Q: How does a small protein grip a surface that mixes greasy side chains with charges of both signs? That is the problem posed by this site on a cold-shock protein from Bacillales, and the starting point is a 63-residue minibinder.

Target: MFIMSVLETRKKERADTGTSKSMEELLFSKSEPTVLVLEKMLEDTIQLKVAGQKWIDRTWIPKEARNFFNTNGTFLYRLSSIHYKGKVLSESLAFADVSLLQEKMIEKLETGNIPIDKLVQQIETRRNILYQGYQPSGNILALFDGFSLKSSIFPTVKYQILQNLKCIFYICEIFHADNLYNLLYKCPYIKG

Starting binder: MDFDFSGYSDDQKVEVLRALFREAQRYSREGNWDEARFFAEEWARLADQFFPGGEYEKYNFDD

Co-folded model of the target and the binder:
């Protein structure tokens, strides 16, 4: 009964508005990483912050992410966020199978100053989207408890980065929708 | 859109949230992001109303 009432009200609201763009249409359905899309639109750089990074065993990887990795090698965990003018835009958790990476890539990861998506542009890889939608904060905390969760639900993308059909990265990215919406609403490439 | 939830048990409130979450997931799979966001925002509003202080985090909504 409640859902049917919401659906009927929503149908009337859609008839009254023609909004054609959303943050999700811009950022979710892209083959391009978030950092690259946003820097292109802003014609400016986005700041990376690495809140934590450490070497881990495979057994420390949550089962959701662990199942994508094939080796018992060494793994790297990274908790990071991207910012623009003091506003957090997204936060990411990443697991990397460093046994599949060249030494020079490992060294760049260890510096903690380059987004993973920019780093992998130097090699032939494929992004495989595993999930895009909305996840409650409780589901995100169950996977990963280092995010700055001030909302009850987040736009969320989960993806892997493959090289030679092997998973080298598993990444969960949550978006701070209000900050992104405010930024993108003022962008000349977004018309409402 | 003022629906009266007075008298709902915690289980009934969870089922309302699950229904909203299912709609948000369905529209996300369809790429209908305007509707997905609408239902996700309704989920968040009612989750905060029903279970203040983040208490909704103990429930699983993926069912």
């Amino acid at each position: 009964m409640f859902i049917m009432s919401v659906l009927e009200t929503r149908k009337k609201e859609r008839a009254d508005t023609g909004t054609s763009k959303s943050m999700e249409e811009l950022l979710f359905s892209k083959s391009e990483p978030t950092v690259l899309v946003l820097e292109k639109m802003l014609e400016d750089t986005i700041q990376l912050k690495v809140a934590g990074q450490k070497w881990i065993d495979r057994t420390w990887i949550p089962k959701e992410a662990r199942n994508f990795f094939n080796t018992n090698g060494t793994f790297l965990y990274r908790l990071s966020s991207i910012h623009y003018k003091g506003k957090v835009l997204s936060e990411s958790l990443a697991f990397a199978d460093v046994s599949l990476l060249q030494e020079k890539m490992i060294e760049k990861l260890e510096t903690g100053n380059i987004p993973i998506d920019k780093l992998v542009q130097q090699i032939e890889t494929r992004r495989n989207i595993l999930y895009q939608g909305y996840q409650p904060s409780g589901n995100i905390l169950a996977l990963f408890d280092g995010f700055s969760l001030k909302s009850s639900i987040f736009p969320t993308v989960k993806y892997q980065i493959l090289q030679n059909l092997k998973c080298i990265f598993y990444i969960c990215e949550i978006f701070h929708a209000d900050n992104l919406y405010n930024l993108l609403y003022k962008c000349p490439y977004i018309k409402g | 859109m003022d629906f009266d939830f007075s008298g709902y048990s915690d289980d009934q409130k969870v089922e309302v949230l699950r229904a909203l979450f299912r709609e948000a997931q369905r529209y996300s799979r369809e790429g209908n992001w305007d509707e997905a966001r609408f239902f996700a925002e309704e989920w968040a509003r009612l989750a905060d109303q029903f279970f203040p202080g983040g208490e909704y985090e103990k429930y699983n909504f993926d069912d």

A: It has to cover nonpolar surface while leaving charged groups with water or a suitable partner. All the structures and outcomes here are computed, so each verdict reflects a predicted interface and no measured affinity. Each variant is compared with the template, meaning the best design so far.

Q: What does D48K, in the binder's second helix, do?

A: Predicted affinity is about unchanged, and the template stays. Asp48 only grazes the target's Ser152, and lysine finds no lasting partner, which suggests that charge matters little here. The binder's Gln25 also loses a hydrogen bond to the backbone of target Tyr134, at no evident cost.

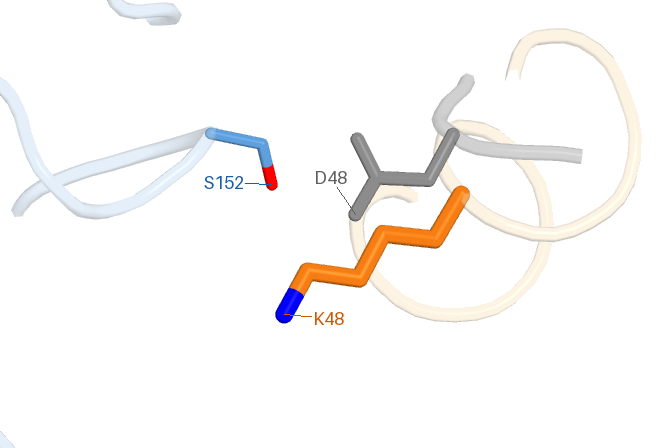
D48K beside target Ser152, with the old side chain gray, the new one orange and the target blue. In every panel, a dashed line is a polar contact in that particular model; the description keeps to bonds found in a majority of the models.

Q: And D62Y, in the binder's tail?

A: It is predicted to be tolerated, but is not kept. Asp62 hydrogen-bonds to target Asn139, whereas tyrosine makes no stable contact. The backbone of binder Phe61 picks up a bond to Asn139, perhaps compensating.

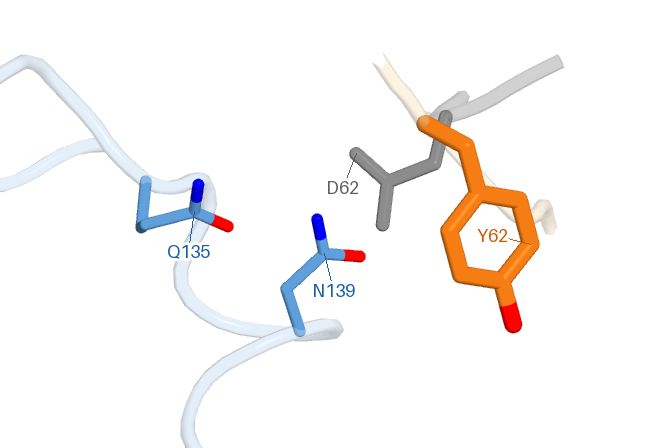
D62Y with target Gln135 and Asn139.

Q: What about E23W and A40L together, one in each helix?

A: Predicted affinity falls sharply. In the template, Glu23 brushes target Ile3 and Leu7, and Ala40 rests against target Tyr134. The variant cannot be placed reliably on the target. Both substitutions add bulk, so crowding is plausible, but neither can be blamed individually.

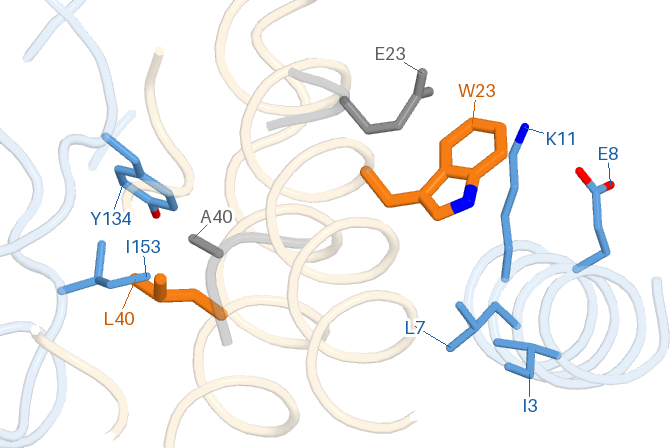
E23W and A40L with target Ile3, Leu7, Tyr134 and Ile153.

Q: How does R37M, in the second helix, fare?

A: It is predicted to be severely damaging. Arg37 lies at the fringe of target Glu24, Tyr134 and Tyr181, and with methionine no dependable binding arrangement emerges. Such light contacts hardly explain the loss, though the positive charge may help near Glu24.

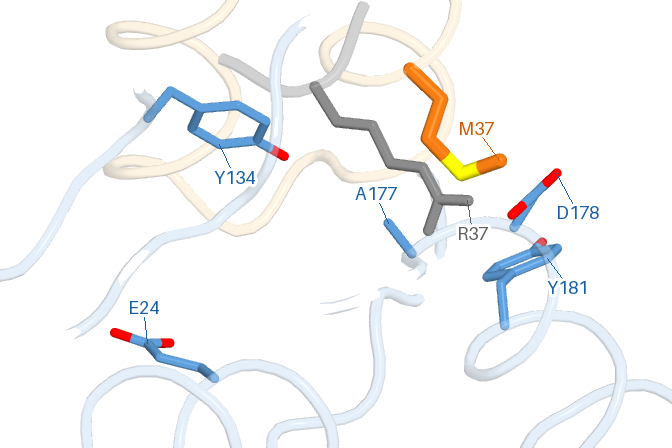
R37M with target Glu24, Tyr134, Asp178 and Tyr181.

Q: What happens with E57K, a charge reversal in the tail?

A: Predicted affinity rises, and this variant becomes the template. Glu57 hydrogen-bonds to target Ser137 and lies against Gly138, while lysine only skims those residues and Leu149. Binder Gln25 also loses its bond to the target backbone. The contacts do not explain the gain, although lysine might ease repulsion within the binder's acidic tail.

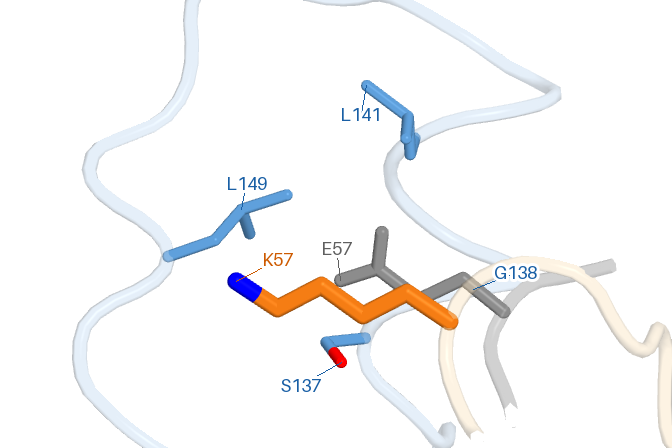
E57K with target Ser137, Gly138, Leu141 and Leu149.

Q: And A40W, back in the second helix?

A: This is predicted to diminish binding greatly. Alanine's methyl group sits against target Tyr134, and the tryptophan variant has no convincing fit. Together with the earlier variant containing leucine here, this suggests room for only a small side chain.

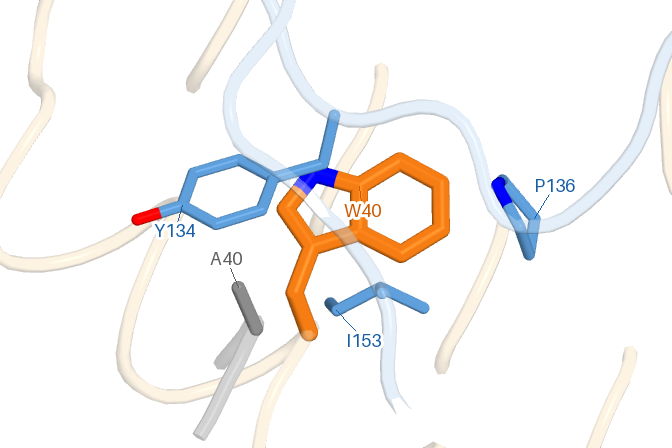
A40W with target Tyr134, Pro136 and Ile153.

Q: F61Y adds a hydroxyl to a ring in the tail. What follows?

A: The substitution is predicted to be advantageous and joins Lys57 in the template. Phe61 leans on target Pro136, with its backbone bonded to Asn139. Tyrosine touches Pro136 only lightly, while binder Lys57 settles against target Gly138. The tail may sit better overall, but no hydroxyl contact accounts for the result.

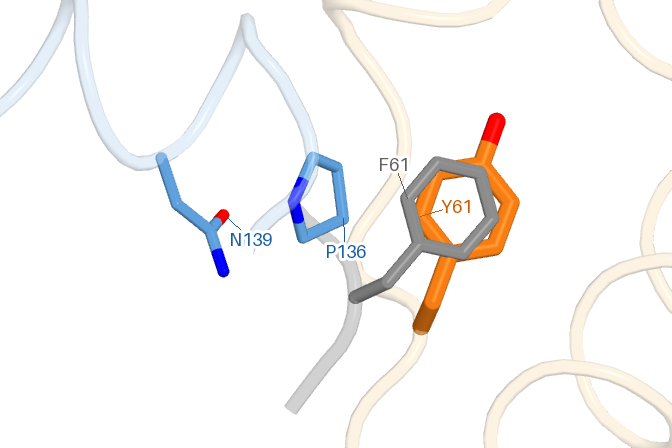
F61Y with target Pro136 and Asn139.

Q: What does E35I do in the second helix?

A: Predicted affinity falls, so the template stands. Glu35 forms salt bridges with target Arg10 and Arg14. Isoleucine cannot pair with those charges and holds no steady contact, which probably explains the loss. At target Tyr134, binder Trp33 gains contact while Ala36 loses it.

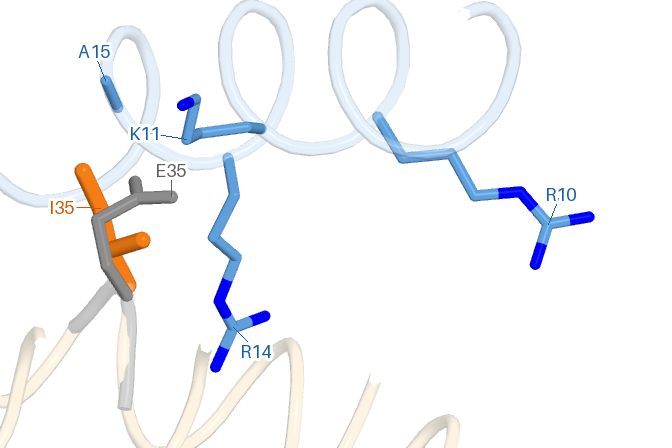
E35I with target Arg10, Lys11, Arg14 and Ala15.

Q: And E35I combined with W43F, further along that helix?

A: The pair is predicted to boost binding, and both enter the template. The salt bridges are again absent, with Ile35 just reaching target Leu7. Phe43 covers the same target residues as tryptophan: Pro136, Ser152 and Ile153. Binder Phe21, Ala40 and Lys57 gain contacts with target Gln135, Ile153 and Leu141, respectively, while Ala19 leaves target Ile3 and Lys57 leaves target Gly138.

Only W43F separates this variant from the previous one, so it earns the credit when Ile35 is present. The smaller ring may let the helix seat more closely. Its effect alongside Glu35 is unknown.

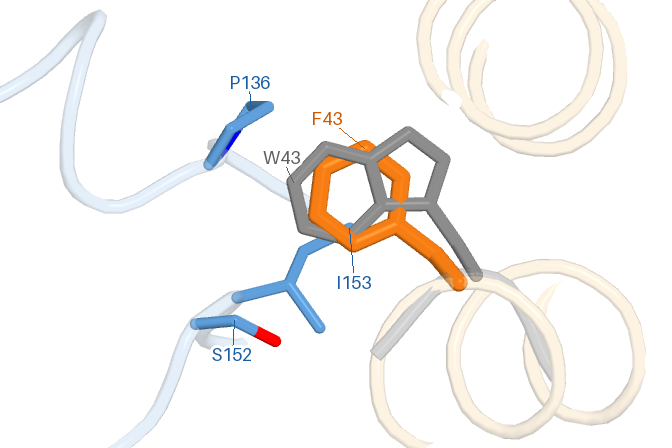
W43F with target Pro136, Ser152 and Ile153.

Q: What comes of F38W, in the same helix?

A: Predicted affinity holds roughly level, and Phe38 stays. Phenylalanine lies against target Arg10, while tryptophan also reaches Leu7, Lys11 and Arg14. Touching mostly flexible, charged side chains may add little.

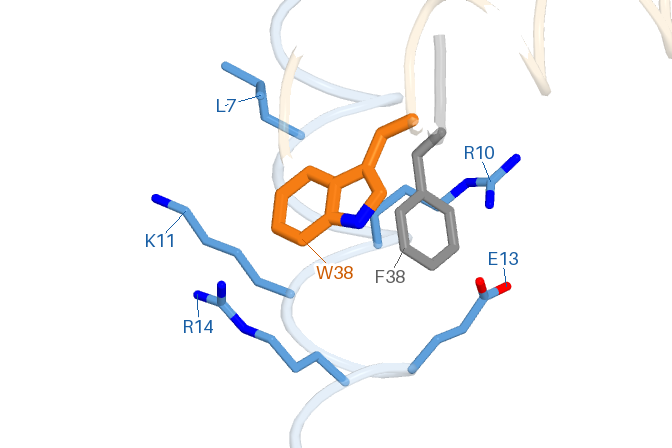
F38W with target Leu7, Arg10, Lys11 and Arg14.

Q: How about A36S nearby?

A: Serine is predicted to be tolerated, though it is not adopted. Alanine nestles against target Tyr134, and serine touches it more faintly. Binder Arg37 gains contact with target Glu24 as Trp33 loses target Gly133. Serine is probably small enough to fit.

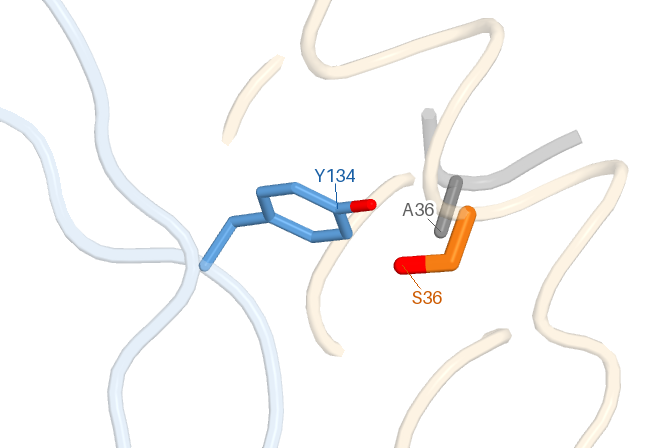
A36S with target Tyr134.

Q: What does F21D do in the first helix?

A: Predicted affinity falls steeply. The Phe21 ring covers target Gln135 and Pro136, whereas aspartate scarcely reaches Gln135. Binder Trp33, Phe43 and Tyr61 also lose contact with target Glu25, Ile153 and Pro136, respectively. Binder Ser28 gains contacts with target Tyr131, Gly133 and the Tyr134 backbone, but these apparently cannot make up for replacing a nonpolar ring with a charge that prefers water.

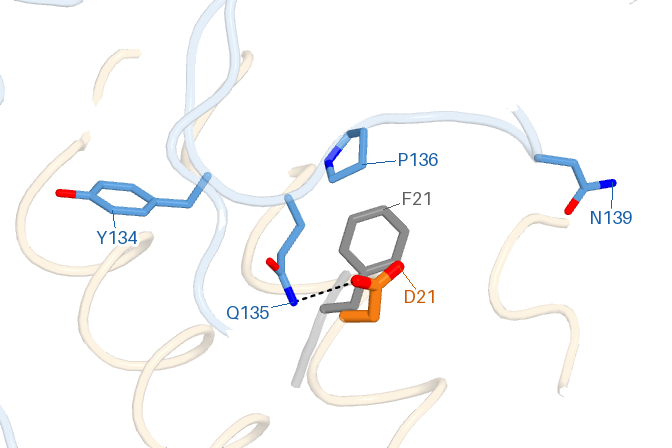
F21D with target Tyr134, Gln135, Pro136 and Asn139.

Q: And A36L?

A: It is predicted to be highly damaging. Alanine sits against target Tyr134, but with leucine the binder has no reliable placement. Since serine is accepted here, size is the likely obstacle.

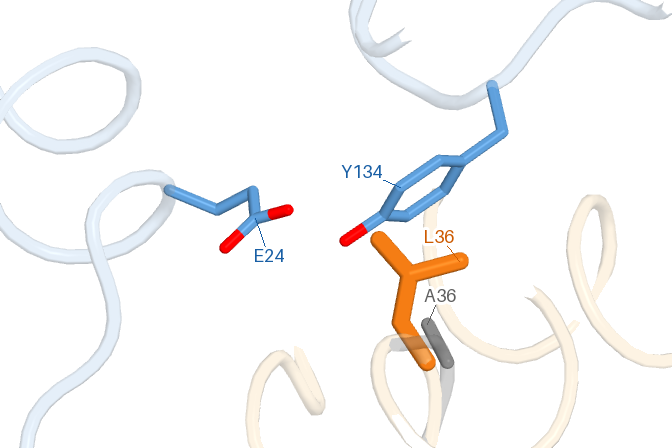
A36L laid onto the earlier design's pose, with target Glu24 and Tyr134.

Q: What about R37N?

A: A large fall in predicted affinity follows. Arg37 makes only glancing contact with target Glu24 and Tyr134, yet the variant yields no trustworthy complex. Nonpolar methionine and polar asparagine both fail to replace it, so arginine's charge or its particular shape may matter.

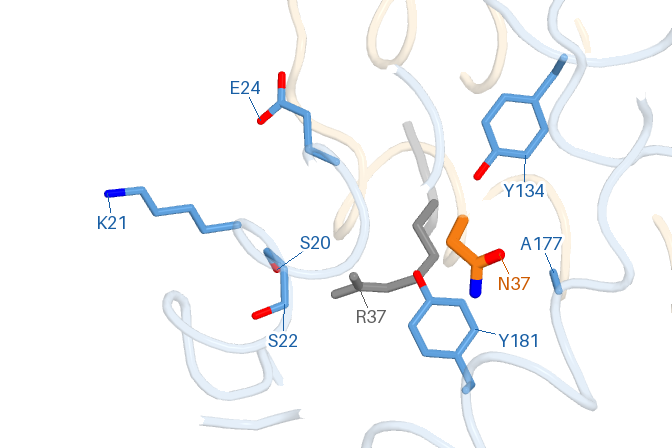
R37N with target Glu24, Tyr134, Ala177 and Tyr181.

Q: How do F3V, in the binder's opening loop, and A44N, in its second helix, fare together?

A: They are predicted to diminish binding drastically. Phe3 lies against target Met1, Phe2 and Ser5, and Ala44 just meets target Ser152 and Ile153. The variant's position on the target is uncertain. Lost aromatic packing, crowding by asparagine or both could be responsible.

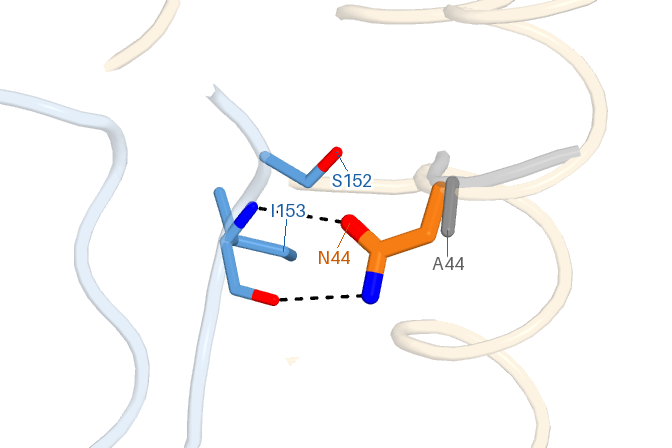
A44N with target Ser152 and Ile153.

Q: Which design is best overall?

A: The one carrying E35I, W43F, E57K and F61Y. Its predicted affinity is far above that of the starting binder, and its interface is modelled with confidence.

Final binder: MDFDFSGYSDDQKVEVLRALFREAQRYSREGNWDIARFFAEEFARLADQFFPGGEYKKYNYDD

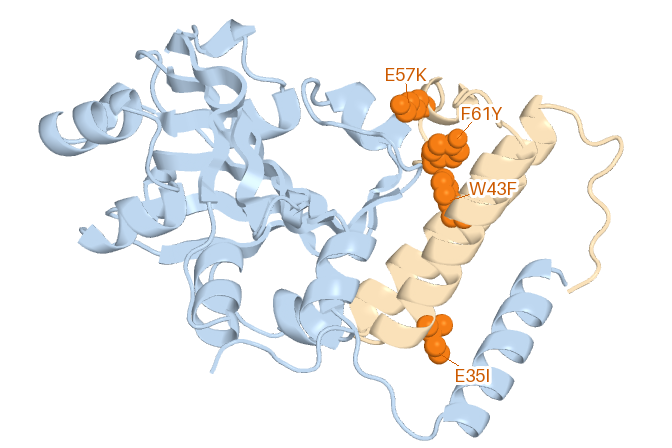
The final complex, with the target pale blue, the binder pale orange and the changed side chains as orange spheres.

Q: What does this target want from a binder?

A: The predictions favor nonpolar cover for two patches. Binder Phe3, Phe5, Val16, Leu20 and Leu46 surround target Phe2, with Phe39 on the same target helix. At the other patch, binder Phe21, Phe43 and Tyr61 gather around target Pro136, while Trp33 lies further along, spanning target Phe28 and Gln132. Many of these roles rest on modelled contacts alone, but the variants support a ring at position 21, phenylalanine over tryptophan at 43 when Ile35 is present, and Lys57 and Tyr61 in the tail.

They also favor small side chains at binder positions 36 and 40, facing target Tyr134, and arginine at 37. The changes to avoid are bulk at 36 or 40, aspartate at 21, neutral replacements for Arg37, F3V with A44N, and giving up the Glu35 salt bridges with no accompanying change.